Designing a minibinder for a DUF1993 family protein

The target is a DUF1993 family protein from Celeribacter.

Target sequence: MTEFATATLATFRHYLAQIDRLVIRIAGEPQSARLFSLKVSPDGFDVAQQLGIALNFAARAVYPVVGRELPAWPETFPEEVLRSFGAQISEALATVAPADFADAPVSHVAGFAELEQPPADYMIRFALPNMMFHFAMAYAALRADGVDIGKSDFDGLHAYPSGFAFDD

Starting binder: MSLQDELANAKNKKEAIKLVKIMIEKVEANSDSEDAKEYVELLKVALARLKDPKVQFTDVMHMIFYIFRKFKGSKEIQDILA

This is the structural model for those sequences.
């Protein structure tokens, strides 16, 4: 019920929607299956996995702070699974009231580290940047392949005027 | 396709557990070097995390990718797991 709870819930739901728009965009491309399989590096996740992990970080950010169990992990991320998983999380976040935010530290695991963080520190310093990292890795793989996406496809805030052209 | 490549492509905890166990056994059977001991030690941590229902599959795959990068330059380990 603080300004913090309102802002963080809105932020996570905003980026869930941005990821959903990107999923729809990729699914509409002629070689969507190949695009979902792109990787920035061979020892990492592909675009579908990166987006699924990013969606999951919205749940990982909020659910522990409001006393909810994390969702079941999908084994694969075809378009329909990405969309339904993201919708499930977004709908769940819409039911959270600011008063539901607890003060108890969040205990979690990050790679080899076992961590305990205050809720705000956990959400802002850990969970949100990791959501952005995985979303950005998917974005980067697509851009490197030549998909015509830009900052507005990531943050939904940048805008470019219709018909804008350099040296026209 | 190497055992590391197979593990990198694992789809779930069950597949990953099976492959990690095989890799631990194979490295232990073929070397007791300091690199081999550390590789096995890190894989055993990853194995424990795979078996923990509170740890998500992709978090453990991040650990596994780190292990692969850390030992990418070890000809010994790469040869054993080839």

Nothing here is measured: every structure and every outcome is a computed prediction.

1. The binder's F65 lies against target D43, G44 and F45, and its R69 forms a salt bridge with D43. Does the F65H, R69K variant hold the target more tightly? Seemingly not; its predicted grip loosens. The model finds no reliable placement for it, so new contacts cannot be read. The starting design remains the running best.

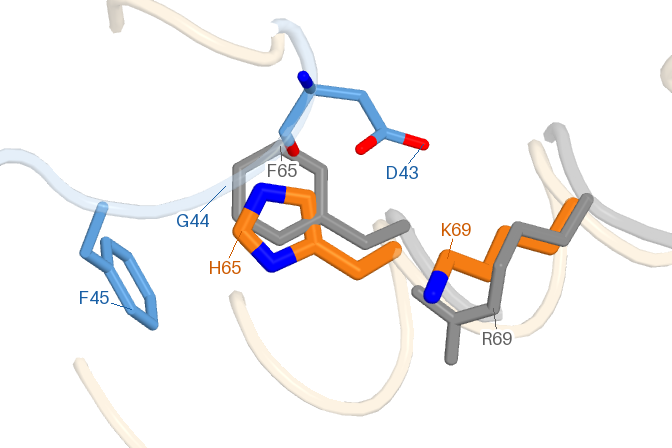
F65H and R69K beside target D43, G44 and F45, with old side chains gray, new ones orange and target residues blue. The close-ups each come from a single predicted structure, whose polar contacts are dashed; a bond that most other predictions lack is treated as absent in the text.

2. Binder R49 hydrogen-bonds to the backbone of target F112, while D59 pairs with target R60 and H62 rests on target F45. Do R49F, D59H and H62F make a better binder? No, a worse one by prediction. Again the docking is uncertain. Giving up a hydrogen bond and a charge pair may be costly, but no substitution can be singled out.

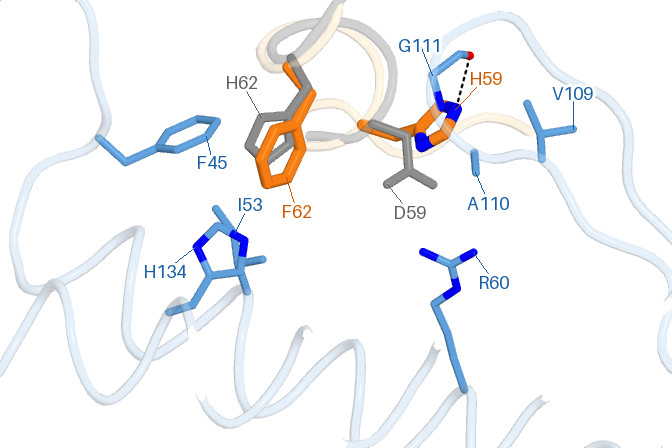
D59H and H62F near target F45, R60 and G111.

3. Binder V45 touches target F112, T58 sits among target F45, I53 and W73, and F68 has no lasting partner. With V45K, T58V and F68Y, does the binder still hold on as well? Yes, and the prediction is even better. V58 keeps the same neighbors, Y68 reaches target D43, and binder Q56 and F57 settle against W73, although K45 leaves F112. Valine replaces threonine's hydroxyl with a methyl, which plausibly suits this greasy patch. All three substitutions enter the running best and share the credit.

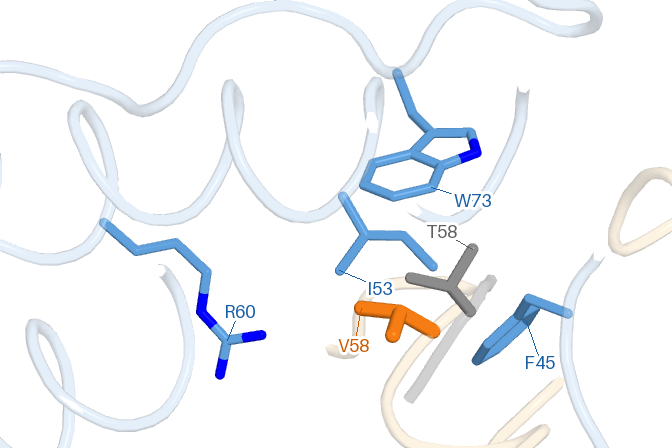
T58V among target F45, I53, R60 and W73.

4. Binder F57 now leans on target W73, and D59 bridges to target R60. Does the F57H, D59R variant grip more tightly? Apparently not; its modelled hold weakens. H57 leaves W73 and only grazes target Q49 and E75. R59 hydrogen-bonds to the backbone of target V109 but brings a positive charge close to R60. Repulsion and lost aromatic packing are both likely costs.

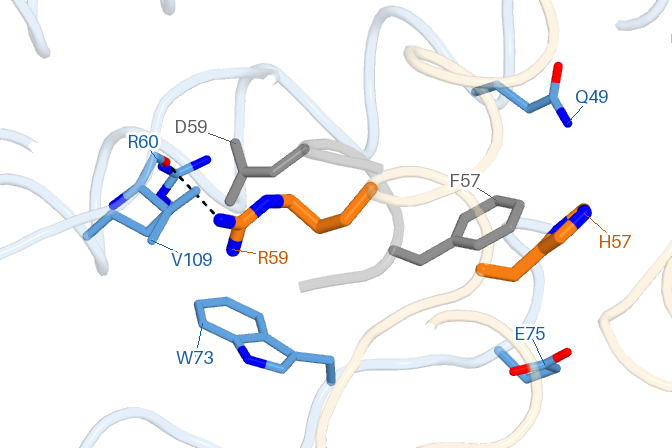
D59R and F57H near target R60, W73 and V109.

5. Binder A8 brushes target K39, P42 and G44, K11 pairs with target D46, and M61 lies on target F45. Do A8Q, K11I and M61E improve the binder? No, it is predicted to be worse. Q8 meets target D43 and I11 meets target Q49, but the D46 salt bridge goes, and binder F57 and V58 lose target W73. E61 still lies on F45, probably a poor place for a carboxylate.

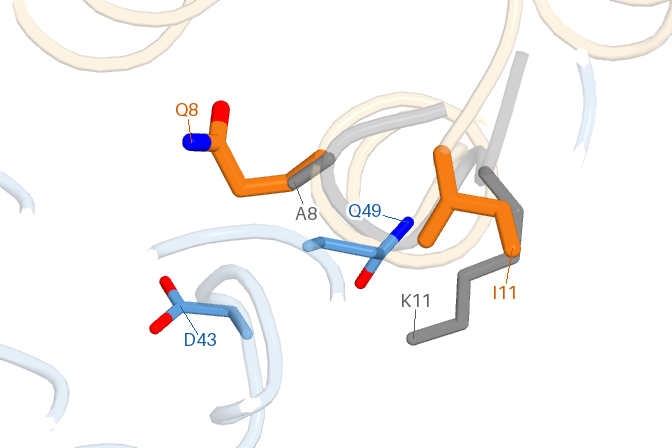
K11I and A8Q near target D43 and Q49, with the old binder laid onto the new pose.

6. The binder's K11 and R69 form salt bridges with target D46 and D43, respectively, and its F57 contacts target W73. Does the K11S, F57V, R69Y variant hold on as well as before? No, its computed hold is far weaker. V57 still reaches W73, but S11 and Y69 hardly meet the target. Removing the positive partners of both aspartates at once may explain the size of the drop.

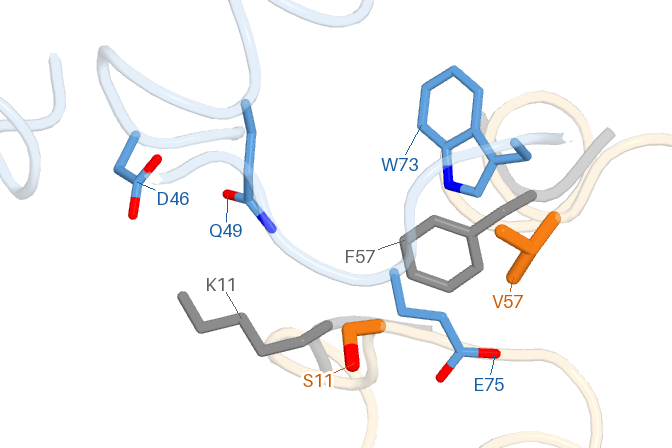
K11S and F57V near target D46, Q49, W73 and E75.

7. Binder F65 covers target D43, G44 and F45, with binder Y68 also against D43. Do F65Y and Y68S tighten the grip? Seemingly not; it loosens in the model. Y65 keeps its packing and adds a hydrogen bond to the G44 backbone, but S68 makes no lasting contact, and binder R69 loses D43 too. The extra bond apparently cannot repay what is lost around that aspartate.

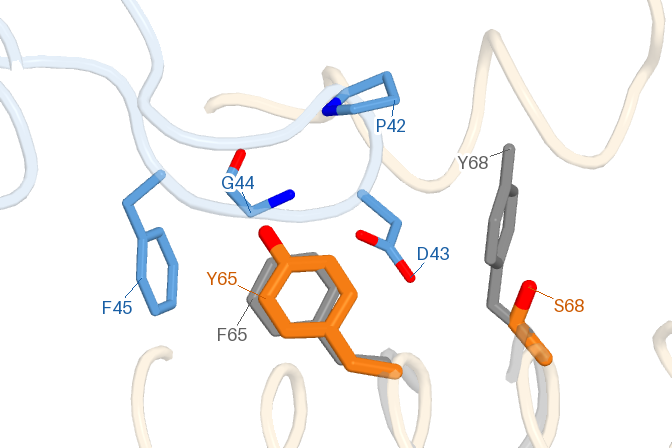
F65Y and Y68S beside target P42, D43, G44 and F45.

8. Binder N9 hydrogen-bonds to target K39, V58 nestles among target F45, I53 and W73, and Y68 touches target D43. Do N9D, V58Q and Y68F make a better binder? No, the prediction is worse. D9 forms a salt bridge with K39, but Q58 loses F45, F68 loses D43, and binder K11 parts from target D46. Glutamine is probably too polar for the hydrophobic site, and tyrosine's hydroxyl may be what lets position 68 reach D43.

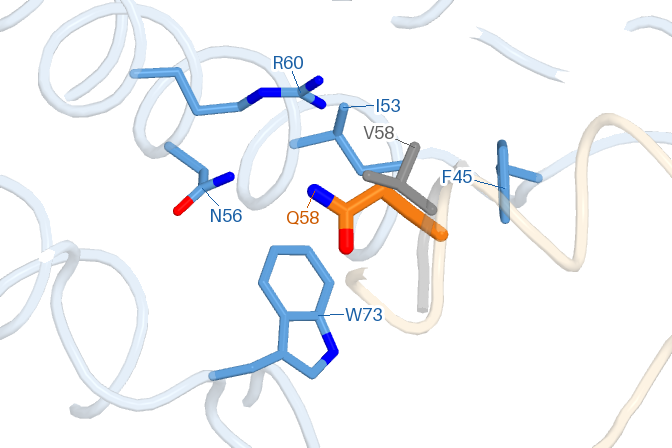
V58Q among target F45, I53, N56, R60 and W73.

9. Binder F57, D59 and Y68 engage target W73, R60 and D43, in that order. After F57N, D59S and Y68R, is the hold as good as before? No, it is expected to be much poorer. S59 offers R60 only a hydrogen bond, while N57 and R68 scarcely reach the old partners. Binder N9 and K11 also let go of target K39 and D46. Weakening several anchors together likely unsettles the whole interface.

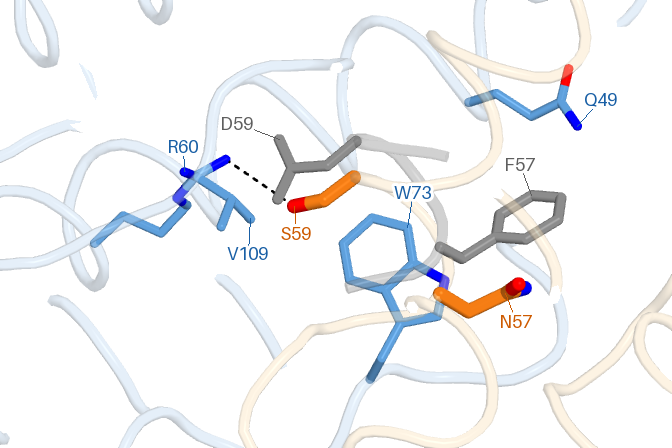
D59S and F57N near target R60 and W73.

10. Binder A8 is only in glancing contact, K45 has no regular partner, and M63 lies over target G111 and F112. Does the A8Y, K45Y, M63Y variant hold more tightly? Seemingly not; its predicted grip slackens. Y8 makes a backbone hydrogen bond to target K39, and Y45 and Y63 both meet F112. However, position 63 loses G111, binder L42 loses F112, and binder R49 loses its salt bridge to target E114. The added rings may crowd this target loop.

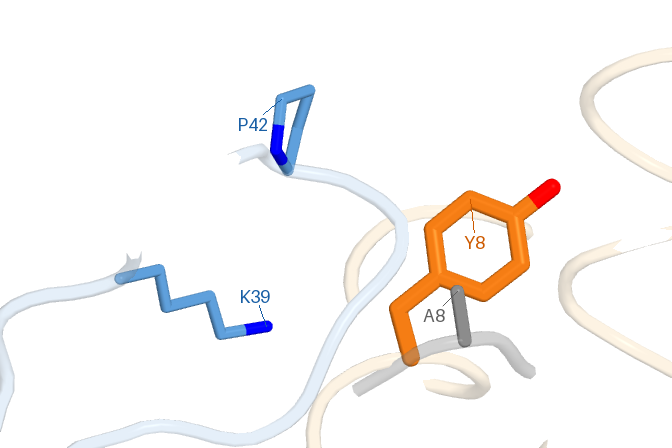
A8Y beside target K39 and P42.

11. Binder N9 hydrogen-bonds to target K39, and H62 just skims target F45, G111 and H134. Do N9D and H62S make a better binder? No, it is predicted to be about the same. D9 again pairs with K39, and S62 has no consistent contact. Either the salt bridge adds little over the hydrogen bond and the histidine matters little, or the effects cancel. Neither substitution is kept.

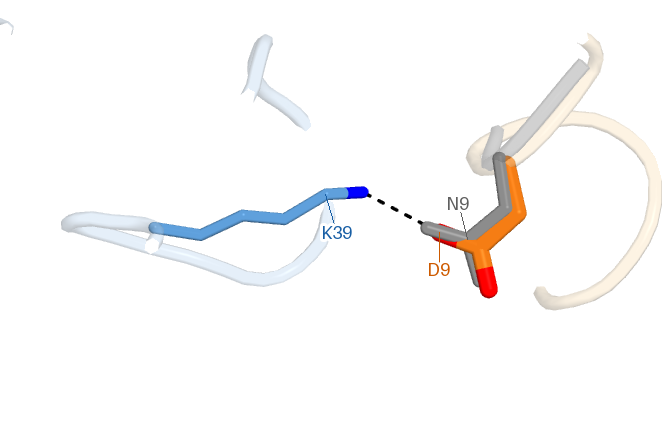
N9D beside target K39.

12. Binder H62 has only those faint contacts, while M63 rests on target G111 and F112. Does the H62D, M63P variant hold on as well as before? Yes, and better still in the model. P63 keeps both partners, D62 grazes G111, and binder D59 gains target V109, though binder R49 loses target E114. Proline's compact ring may fit closely against this loop, but the contacts do not clearly explain the gain. Both substitutions join the running best.

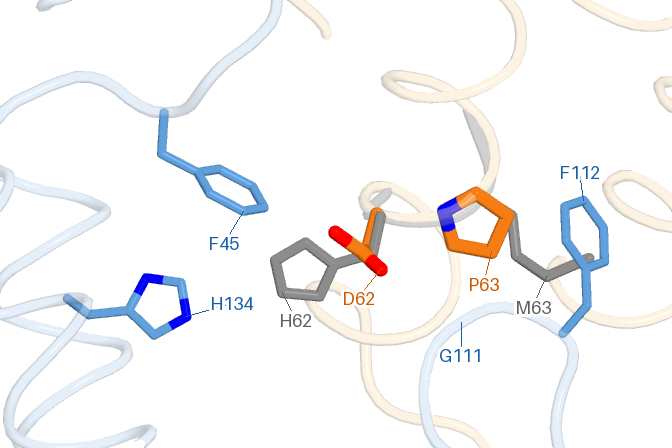
M63P and H62D near target F45, G111, F112 and H134.

13. Binder A8 now makes a backbone hydrogen bond to target K39, and D79 has no lasting target contact. Does the A8M, D79E variant grip more tightly? Seemingly yes, going by the prediction. M8 keeps that bond and lays its side chain on target P42 and D43, and the backbone of binder A10 bonds to target Q49. E79 stays out of contact, so the flexible, nonpolar methionine is the likelier cause. Both are carried forward.

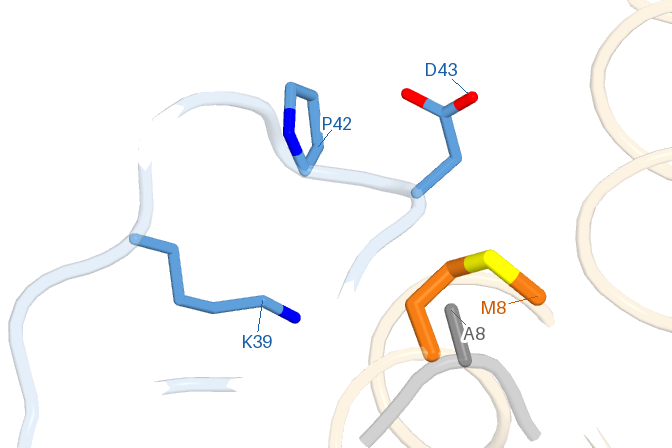
A8M against target K39, P42 and D43.

14. Binder K18, Y39 and K54 all lack a regular partner on the target. Do K18E, Y39F and K54R make a better binder? Yes, they are predicted to. E18 and F39 remain uninvolved, whereas R54 hydrogen-bonds to target S107, lies on H108 and forms a salt bridge with E114. Arginine's flat, branched tip can serve several partners at once, which probably outweighs binder D52 coming near the like-charged E114. The running best takes all three.

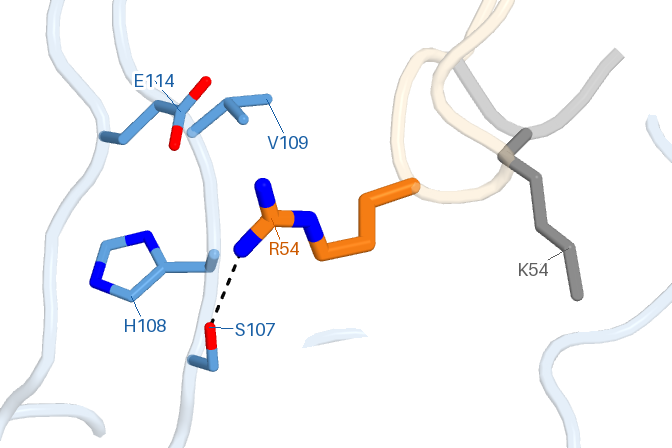
K54R beside target S107, H108, V109 and E114.

15. Binder M8 covers target P42 and D43, while D32 has no persistent contact. With M8A and D32S, does the binder hold on as well? No, its modelled hold is far weaker. A8 retains only the backbone bond to target K39, S32 finds no partner, and binder R54 loses target S107 and E114. This supports a role for the methionine side chain, although D32S may contribute.

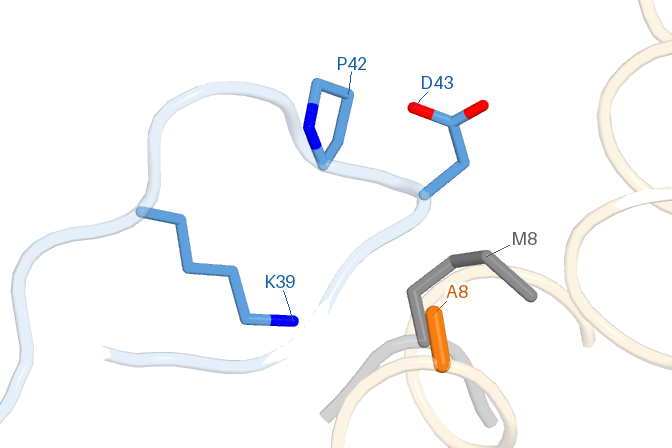
M8A near target K39, P42 and D43.

16. Binder R49 hydrogen-bonds to the backbone of target G111 and touches F112. Binder Q56 hydrogen-bonds to target N56 and R60 and touches W73. Do R49F and Q56F tighten the grip? Apparently not; it is predicted to loosen greatly. F49 meets target V109 and F112, and F56 meets target R60 and L70, but neither ring can replace the hydrogen bonds. Binder V58 also slips off W73. The added packing seems a poor trade for these polar links.

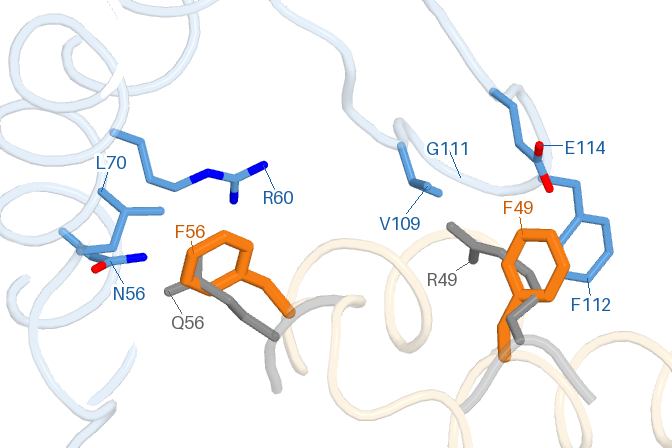
R49F and Q56F near target N56, R60, L70, G111 and F112.

17. Binder D62 grazes target G111, and R69 both packs and pairs with target D43. Do D62N and R69N improve the binder? No, it is computed to be worse. N62 brushes target F45, N69 keeps only a hydrogen bond to D43, and binder R54 loses target S107. The missing salt bridge is the likelier cost. Since the lysine variant of step 1 also fared worse, arginine's shape may matter along with its charge.

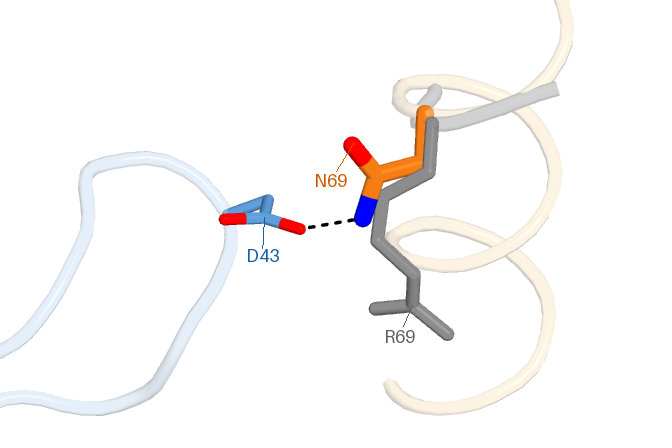
R69N beside target D43.

18. Binder R54 engages target S107, H108 and E114, and V58 sits among target F45, I53 and W73. Does the R54K, V58E variant hold on as well as before? No, less well by prediction. K54 keeps none of the arginine's contacts. E58 retains its neighbors and pairs with target R60, but puts a charge among hydrophobic side chains, and binder Q56 loses R60 and W73. Either substitution could account for the decline.

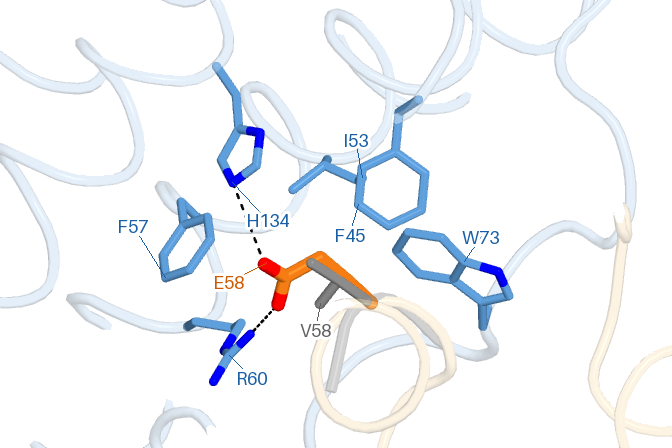
V58E among target F45, I53, R60 and W73.

The best design overall comes from step 14. It carries A8M, K18E, Y39F, V45K, K54R, T58V, H62D, M63P, F68Y and D79E, and is predicted to bind far better than the start, with a confidently modelled interface.

Final binder: MSLQDELMNAKNKKEAIELVKIMIEKVEANSDSEDAKEFVELLKKALARLKDPRVQFVDVMDPIFYIYRKFKGSKEIQEILA

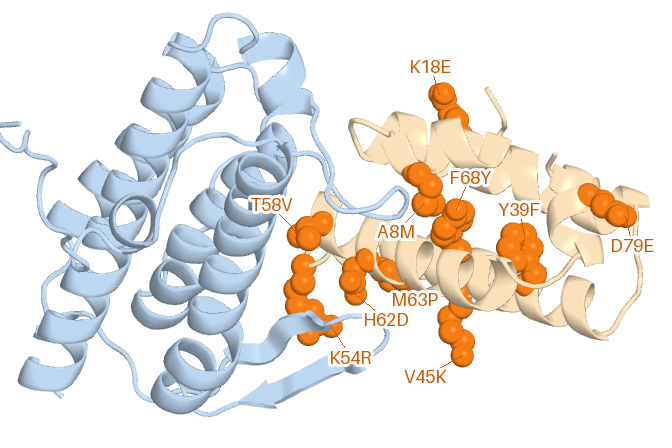
The whole final complex, with the target pale blue, the binder pale orange and side chains that differ from the start as orange spheres.

The predictions favor a hydrophobic center on the binder's fourth helix: F57, V58, M61 and F65 covering target F45, with V58 also against I53 and both F57 and V58 against W73. Around this center they favor complementary charges, with binder D59 facing target R60, K11 facing D46, and R69 facing D43, supported by Y68. Binder Q56 and R49 supply hydrogen bonds to target N56, R60 and the G111 backbone, and a compact P63 lies against target G111 and F112. At the edges, the favored side chains are methionine at binder position 8, over target P42 and D43, and arginine at 54, reaching target S107, H108 and E114.

The predictions disfavor polar or charged residues in the hydrophobic center, a positive charge facing target R60, loss of the partners of target D43 and D46, and aromatic rings in place of the binder's hydrogen-bonding R49 and Q56. Because every step combines substitutions, each single-position preference remains an inference.